User: A tryptophan on a helix marks this site on a bacterial tRNA (cytidine(34)-2'-O)-methyltransferase. The target sequence is: MNIVLIEPQIPQNTGNIARICAATGSPLHLVGKLGFKTDDKHLKRAGLDYWQYLDISYYDNFGNFERQVSGTGHFYFITTRGNKVYAEVSFKADDYLIFGSETSGLPETLRSRPGDCYLRIPMIEEARSLNLANSVGIVLYEALRQGGFVNCQPFP

The starting minibinder is: RVRVDEIRVRPRNGNVTQDDLEVFLVALAEAVEAAEDGGGRFYSAESLDELRRVAEENGLRFEAEV

Predicted starting complex, target first:
Amino acid sequence: MNIVLIEPQIPQNTGNIARICAATGSPLHLVGKLGFKTDDKHLKRAGLDYWQYLDISYYDNFGNFERQVSGTGHFYFITTRGNKVYAEVSFKADDYLIFGSETSGLPETLRSRPGDCYLRIPMIEEARSLNLANSVGIVLYEALRQGGFVNCQPFP
Amino acid sequence: RVRVDEIRVRPRNGNVTQDDLEVFLVALAEAVEAAEDGGGRFYSAESLDELRRVAEENGLRFEAEV
């Protein structure tokens, strides 16, 4: 699966998502303006020895990203305004799961493109949005479940 | 001034921590902000060299596709 973050703002969320992506062999794509700041002076050295499948790419805007990956897989935008529940679609291994920023969600130009698929994670009516890393984990693992966890089932 | 279509990072020797990655992500955001142009996205050679240095210091292999 391909994970795409549009304009991510919080480095810890992207770091957590990168860990999930590395653990599942899912390439991570960062698109647009990044809001990461140098204000965390107490970063801990986590003893994760091997992120050997970590694969992160950066693109300056969505148009450039789209040109680079054209024709490889279907785009699914994950948004609270989606008209389908994420589990109602059949994902393919090369598809793209696209998430908006922590602060603003999807940019206006991406919110309702004709012919694009917009999916939601169901929540109770009182709930707002979920943390970005949690949202990625939920949708990614449903897509992997549908594929039978082909690359994620190491049996001794 | 260098036009960059894609910046890609992977572990250089398979030993990357989340802290190392987050340091690079902040440096990436600073480089992107300094490259203010629209479409095509343009960086100075010095900015790309600094970004590469930060990546390598944090265990990452840095590739810029032009």

How does it sit?

Expert: Its first strand pairs with the target's strand at Ile56 and Tyr58, while its helix lies against the target's Trp51, Phe36 and Leu34. All structures and binding effects here are model predictions, and experiments might disagree.

User: The first mutant combines p.Glu6Tyr and p.Glu22Met. The binder's Glu6 hydrogen-bonds to the target's Ser57 and Tyr59, and Glu22 meets target Pro11 and Gln12. What happens?

Expert: The pair is predicted to improve binding and becomes the working design. Tyr6 rests against target Tyr59 and Gln68, and Met22 against target Pro11 and Leu43. Less polar side chains may suit these patches, though neither mutation can take sole credit.

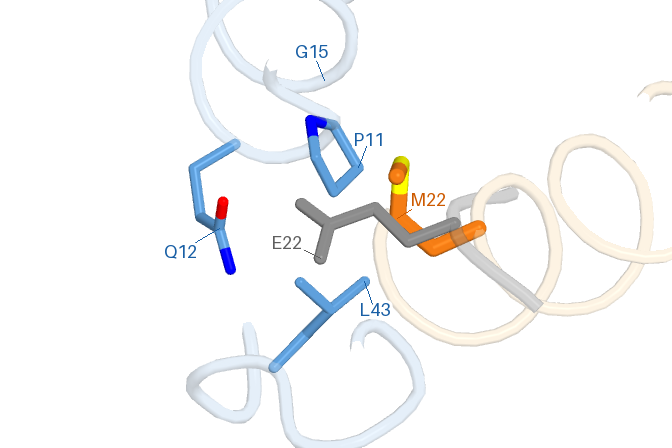
Binder p.Glu22Met near target Pro11, Gln12 and Leu43, with the old side chain gray, the new one orange and target residues blue. Dashes in these pictures mark polar contacts in a single prediction; a bond that most other predictions lack is treated as absent in the text.

User: What about p.Glu30Arg with p.Tyr43Met? Glu30 now hydrogen-bonds to target Thr38, and Tyr43 grazes target Tyr58.

Expert: Predicted binding is essentially unchanged, so neither is kept. Arg30 touches Thr38 without the hydrogen bond, and Met43 has no lasting partner. Both positions seem peripheral.

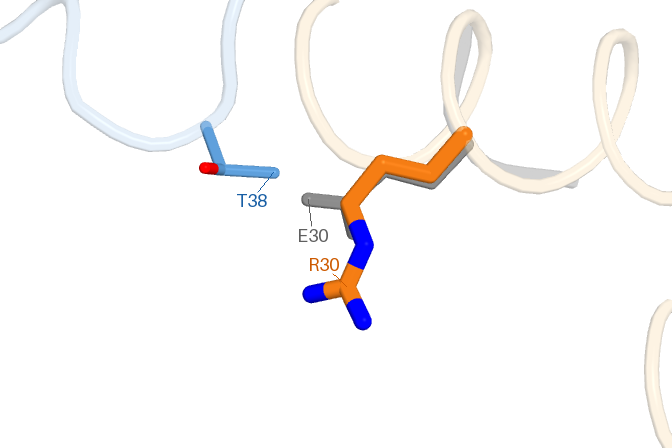
Binder p.Glu30Arg beside target Thr38.

User: And p.Asp5Gln? Asp5 makes a backbone hydrogen bond to target Asn64.

Expert: It is predicted to improve binding and joins the working design. Gln5 keeps that bond and adds one to target Gln68, probably thanks to its longer amide side chain.

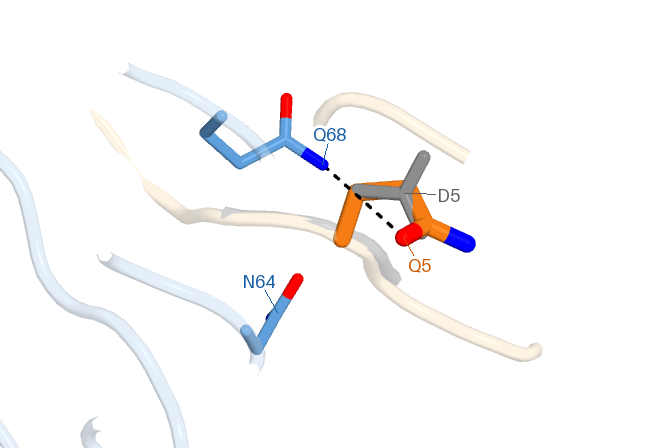
Binder p.Asp5Gln with target Asn64 and Gln68.

User: How do p.Tyr6Leu and p.Val16Thr fare? Tyr6 contacts target Tyr59 and Gln68, while Val16 brushes target Trp51.

Expert: They are predicted to impair binding greatly. Leu6 keeps Tyr59 but loses Gln68, and Thr16 only skims target Leu48 and Trp51. Losing the ring may matter, but so may the loop mutation.

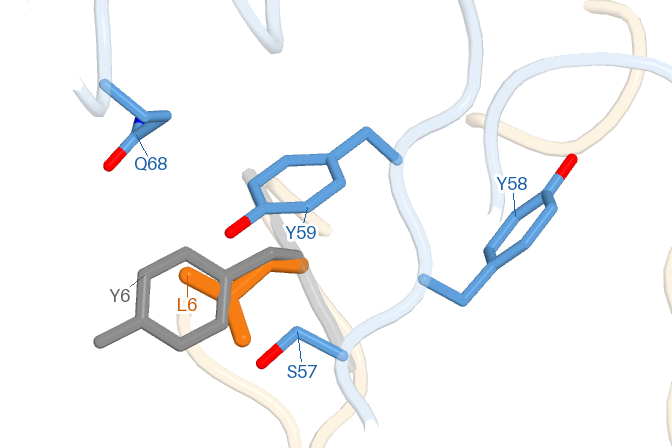
Binder p.Tyr6Leu near target Tyr59 and Gln68.

User: Consider p.Gln18Leu with p.Asp19Lys. Gln18 touches target Gly15 and Trp51 and hydrogen-bonds to Asn16; Asp19 lies against target Lys44.

Expert: This mutant is predicted to impair binding. Leu18 keeps the packing but cannot make the hydrogen bond, and Lys19 hardly reaches target Arg45. A positive charge may also be unwelcome beside this basic loop.

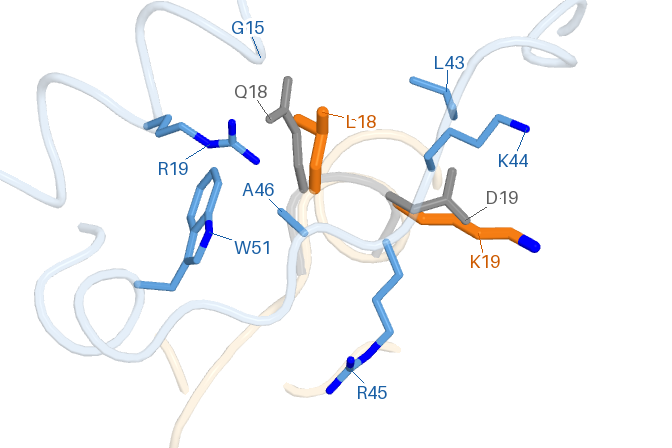
Binder p.Gln18Leu and p.Asp19Lys among target Gly15, Lys44, Arg45 and Trp51.

User: What does p.Arg41Met do? Arg41 forms a salt bridge with target Asp60, but sits near target Arg67.

Expert: It is predicted to impair binding. Met41 still touches Asp60, without the charge pairing. The salt bridge apparently outweighs any repulsion from Arg67.

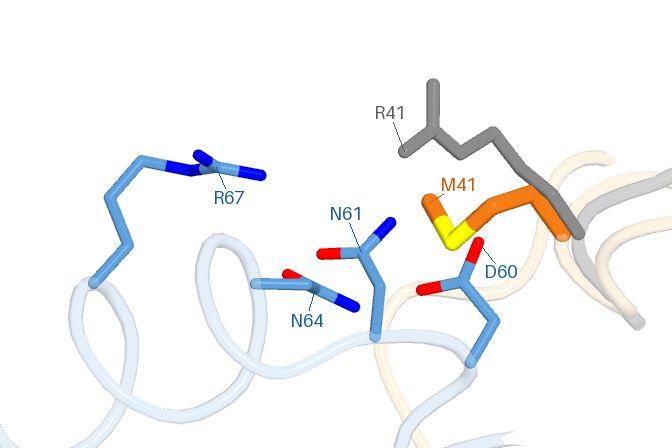
Binder p.Arg41Met with target Asp60 and Arg67.

User: And p.Leu28Met, where the leucine nestles against target Leu34 and Tyr58?

Expert: That is predicted to impair binding. Met28 keeps Tyr58 but loses Leu34, suggesting that leucine's shape spans this hydrophobic patch better.

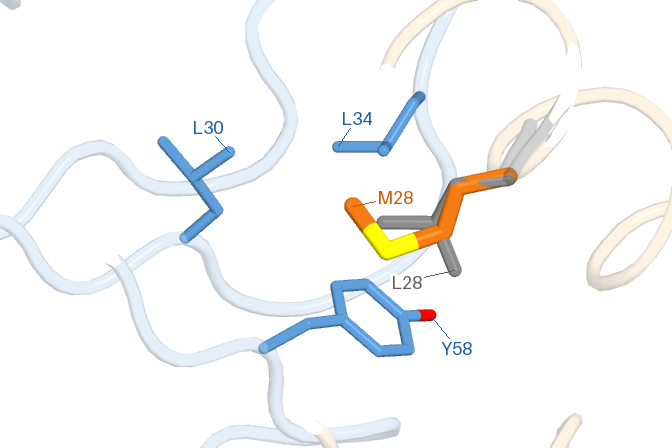
Binder p.Leu28Met with target Leu34 and Tyr58.

User: What of p.Asp19Trp plus p.Leu21Trp? Asp19 meets target Lys44, and Leu21 sits among target Trp51, Leu54 and Ile56.

Expert: Together they are predicted to impair binding severely. Trp19 touches target Leu43 and Lys44, while Trp21 keeps leucine's partners and hydrogen-bonds to the Trp51 backbone. However, binder Pro11 loses target Leu54 and binder Gln18 loses target Gly15, so the bulky rings may displace their neighbors.

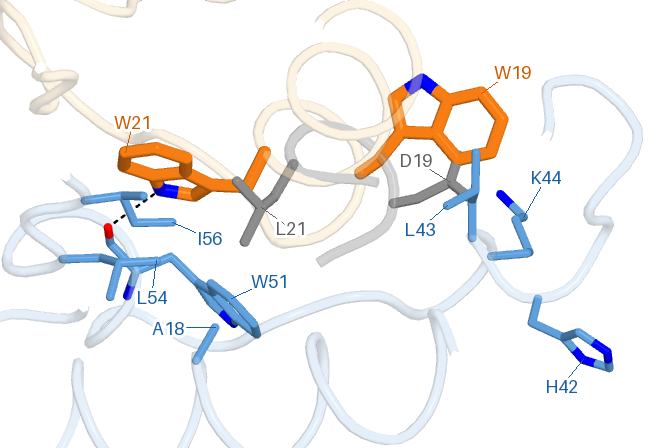
Binder p.Asp19Trp and p.Leu21Trp near target Leu43, Lys44, Trp51 and Ile56.

User: Take p.Leu21Ile with p.Leu28Lys. Leu21 occupies the target's Trp51 patch, and Leu28 its Leu34 and Tyr58 patch.

Expert: The pair is predicted to impair binding heavily, and no reliable bound arrangement emerges. A charge in a hydrophobic patch is a plausible cause, though isoleucine's different branching could contribute.

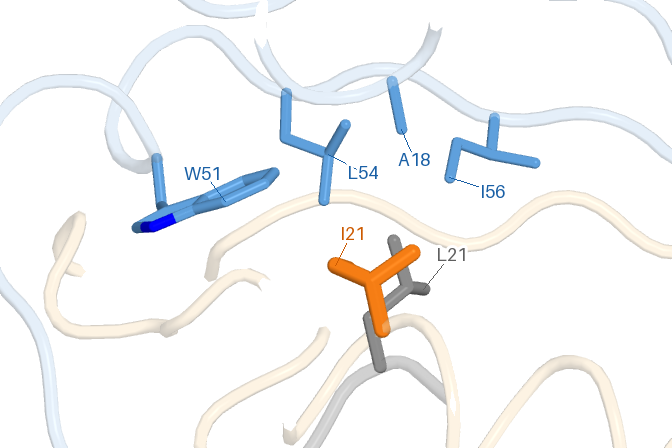
Binder p.Leu21Ile with target Trp51, Leu54 and Ile56.

User: What about p.Val9Ala? Val9 pairs backbone to backbone with target Ile56.

Expert: It is predicted to impair binding. Ala9 keeps the pairing, so the contacts leave this unexplained. Valine's greater preference for strands may be the reason.

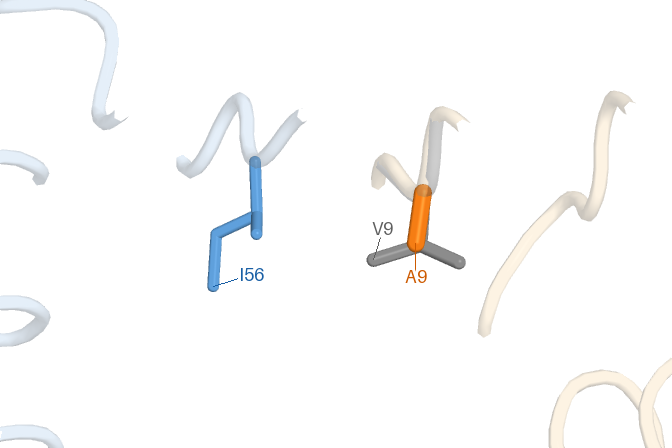
Binder p.Val9Ala beside target Ile56.

User: And p.Arg8Tyr? Arg8 has a salt bridge to target Asp55.

Expert: This mutation is predicted to impair binding sharply. Tyr8 touches and hydrogen-bonds to Asp55, while binder Arg10 loses contact with it. A neutral hydrogen bond seems a poor substitute for the charge pair.

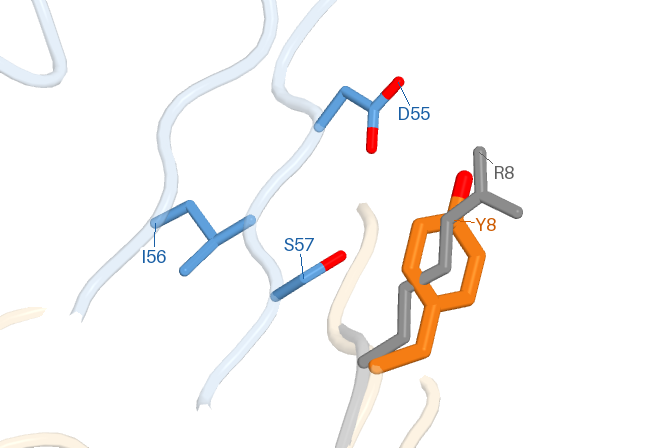
Binder p.Arg8Tyr with target Asp55 and Ser57.

User: How does p.Leu25Val fare? Leu25 leans on target Phe36.

Expert: It is predicted to impair binding greatly. Val25 still meets Phe36, so the contacts offer little explanation. Valine may fill the space less well, and it is less suited to helices.

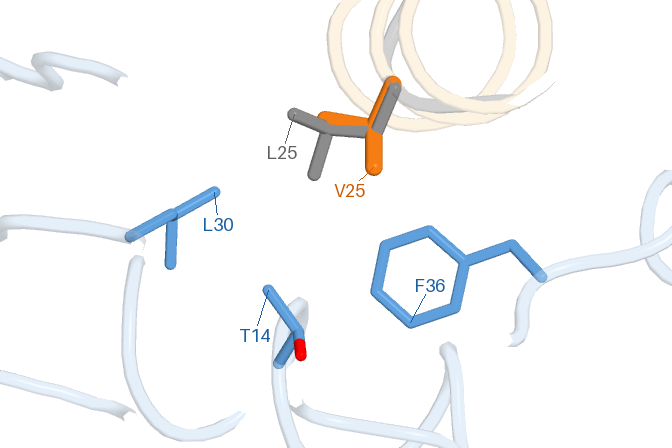
Binder p.Leu25Val near target Thr14, Leu30 and Phe36.

User: And p.Leu25Trp, replacing the same leucine against target Phe36?

Expert: Tryptophan is also predicted to impair binding greatly, despite reaching target Thr14, Gly15, Ala18 and Ile56 as well as Phe36. The added contacts may reflect crowding. With both smaller and larger residues losing, this spot seems to need leucine's size and shape.

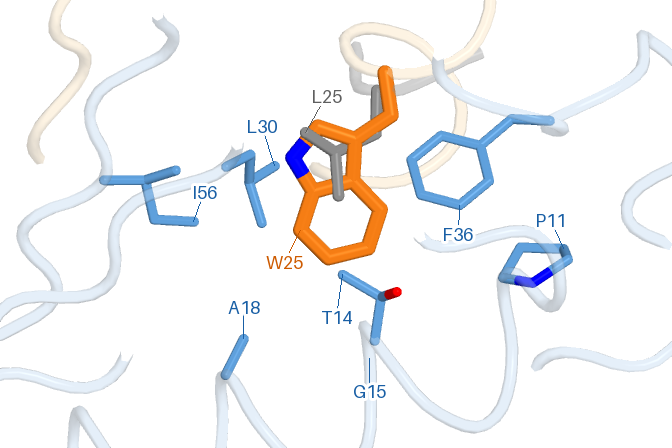
Binder p.Leu25Trp among target Thr14, Gly15, Ala18, Phe36 and Ile56.

User: What about p.Asp19Glu with p.Leu28Ile? Asp19 touches target Lys44, and Leu28 touches target Leu34 and Tyr58.

Expert: The combination is predicted to impair binding. Glu19 leaves Lys44 and only brushes target Lys41 and Leu43. Ile28 keeps its partners, but binder Ala29 loses target Phe36. Either conservative mutation might disturb how the helix sits.

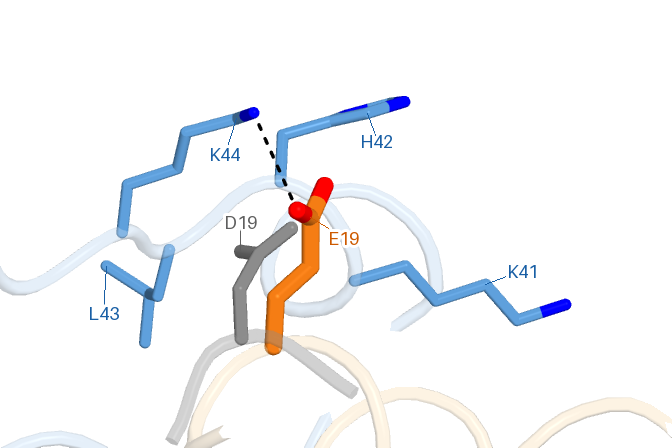
Binder p.Asp19Glu near target Lys41, Leu43 and Lys44.

User: Consider p.Asn15Glu with p.Val16Thr. Asn15 contacts target Gly47 and Asp49 and hydrogen-bonds to the Leu48 backbone; Val16 grazes target Trp51.

Expert: They are predicted to impair binding severely. Glu15 has no stable contact, perhaps because Asp49 repels it, and Thr16 still just grazes Trp51. Thr16 also appears in the poorly faring Leu6 mutant, so it could share the blame.

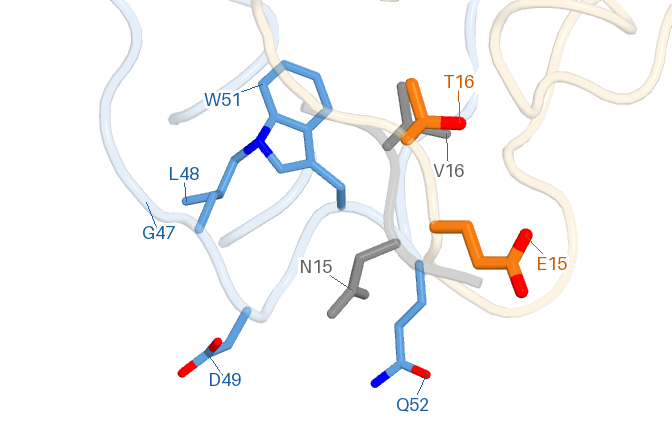
Binder p.Asn15Glu and p.Val16Thr near target Gly47, Leu48, Asp49 and Trp51.

User: And p.Val9Lys with p.Pro11Val? Val9 pairs with target Ile56, and the binder's Pro11 rests on target Gln52 and Leu54.

Expert: This mutant is predicted to impair binding heavily, and its placement on the target is uncertain. A charge beside Ile56, or the loss of proline's rigidity, might unsettle the strand.

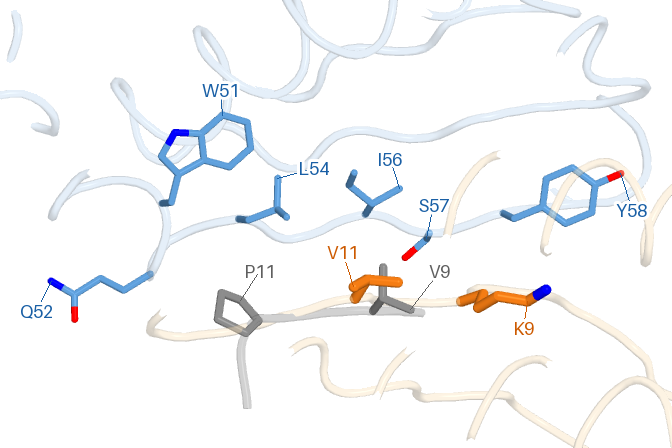
Binder p.Val9Lys and p.Pro11Val, overlaid on the working design's pose, near target Gln52, Leu54 and Ile56.

User: What of p.Leu21Gln with p.Arg41Leu? Leu21 contacts target Trp51, Leu54 and Ile56, and Arg41 forms the salt bridge to target Asp60.

Expert: They are predicted to impair binding greatly, with no trustworthy docked position. Leucine cannot form that salt bridge, and a polar amide probably suits the hydrophobic patch poorly.

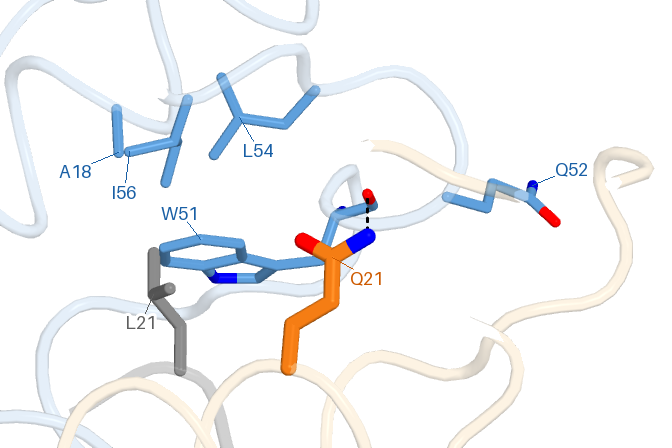
Binder p.Leu21Gln with target Trp51, Leu54 and Ile56.

User: And p.Val26Leu, where the valine touches target Lys37?

Expert: It is predicted to impair binding. Leu26 makes only glancing contact with target Phe36 and Lys37, so the compact valine may fit more snugly.

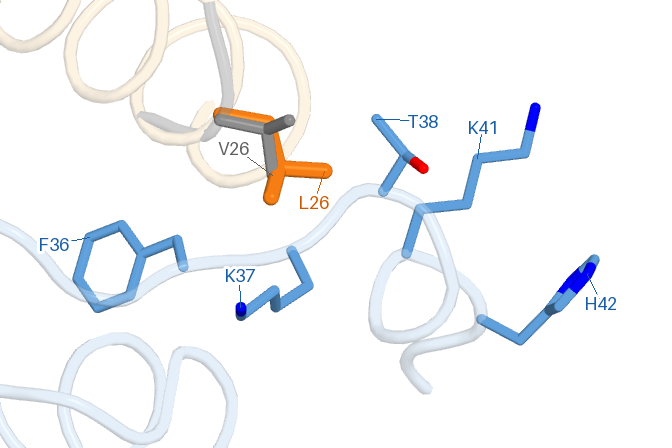
Binder p.Val26Leu near target Phe36 and Lys37.

User: Which design comes out best?

Expert: The working design carrying p.Asp5Gln, p.Glu6Tyr and p.Glu22Met, which is predicted to improve binding greatly over the start. Its sequence is: RVRVQYIRVRPRNGNVTQDDLMVFLVALAEAVEAAEDGGGRFYSAESLDELRRVAEENGLRFEAEV

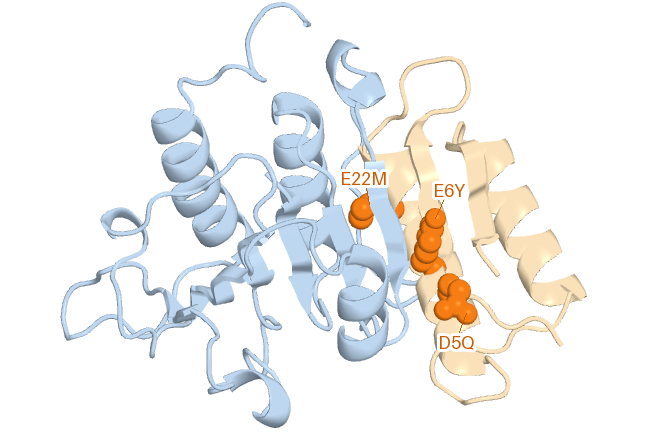
The final complex, with the target pale blue, the binder pale orange and side chains differing from the start as orange spheres.

User: What does this target want from a binder?

Expert: The predictions favor a strand paired with target Ile56 and Tyr58, with valine at binder position 9 and glutamine at 5 to reach target Gln68. They favor arginines at binder positions 8 and 41, opposite target Asp55 and Asp60.

On the binder's helix, they favor Leu25 against target Phe36, Leu28 against target Leu34 and Tyr58, and compact Val26 against target Lys37. Support for binder Tyr6, Met22 and Leu21, and for polar Asn15, Gln18 and Asp19, is less direct because it comes from paired mutations.

They disfavor giving up the salt bridges, resizing the helix leucines and, less certainly, putting polar or charged groups into the hydrophobic patches. Extra contact from a bulky ring is no guarantee of better predicted binding.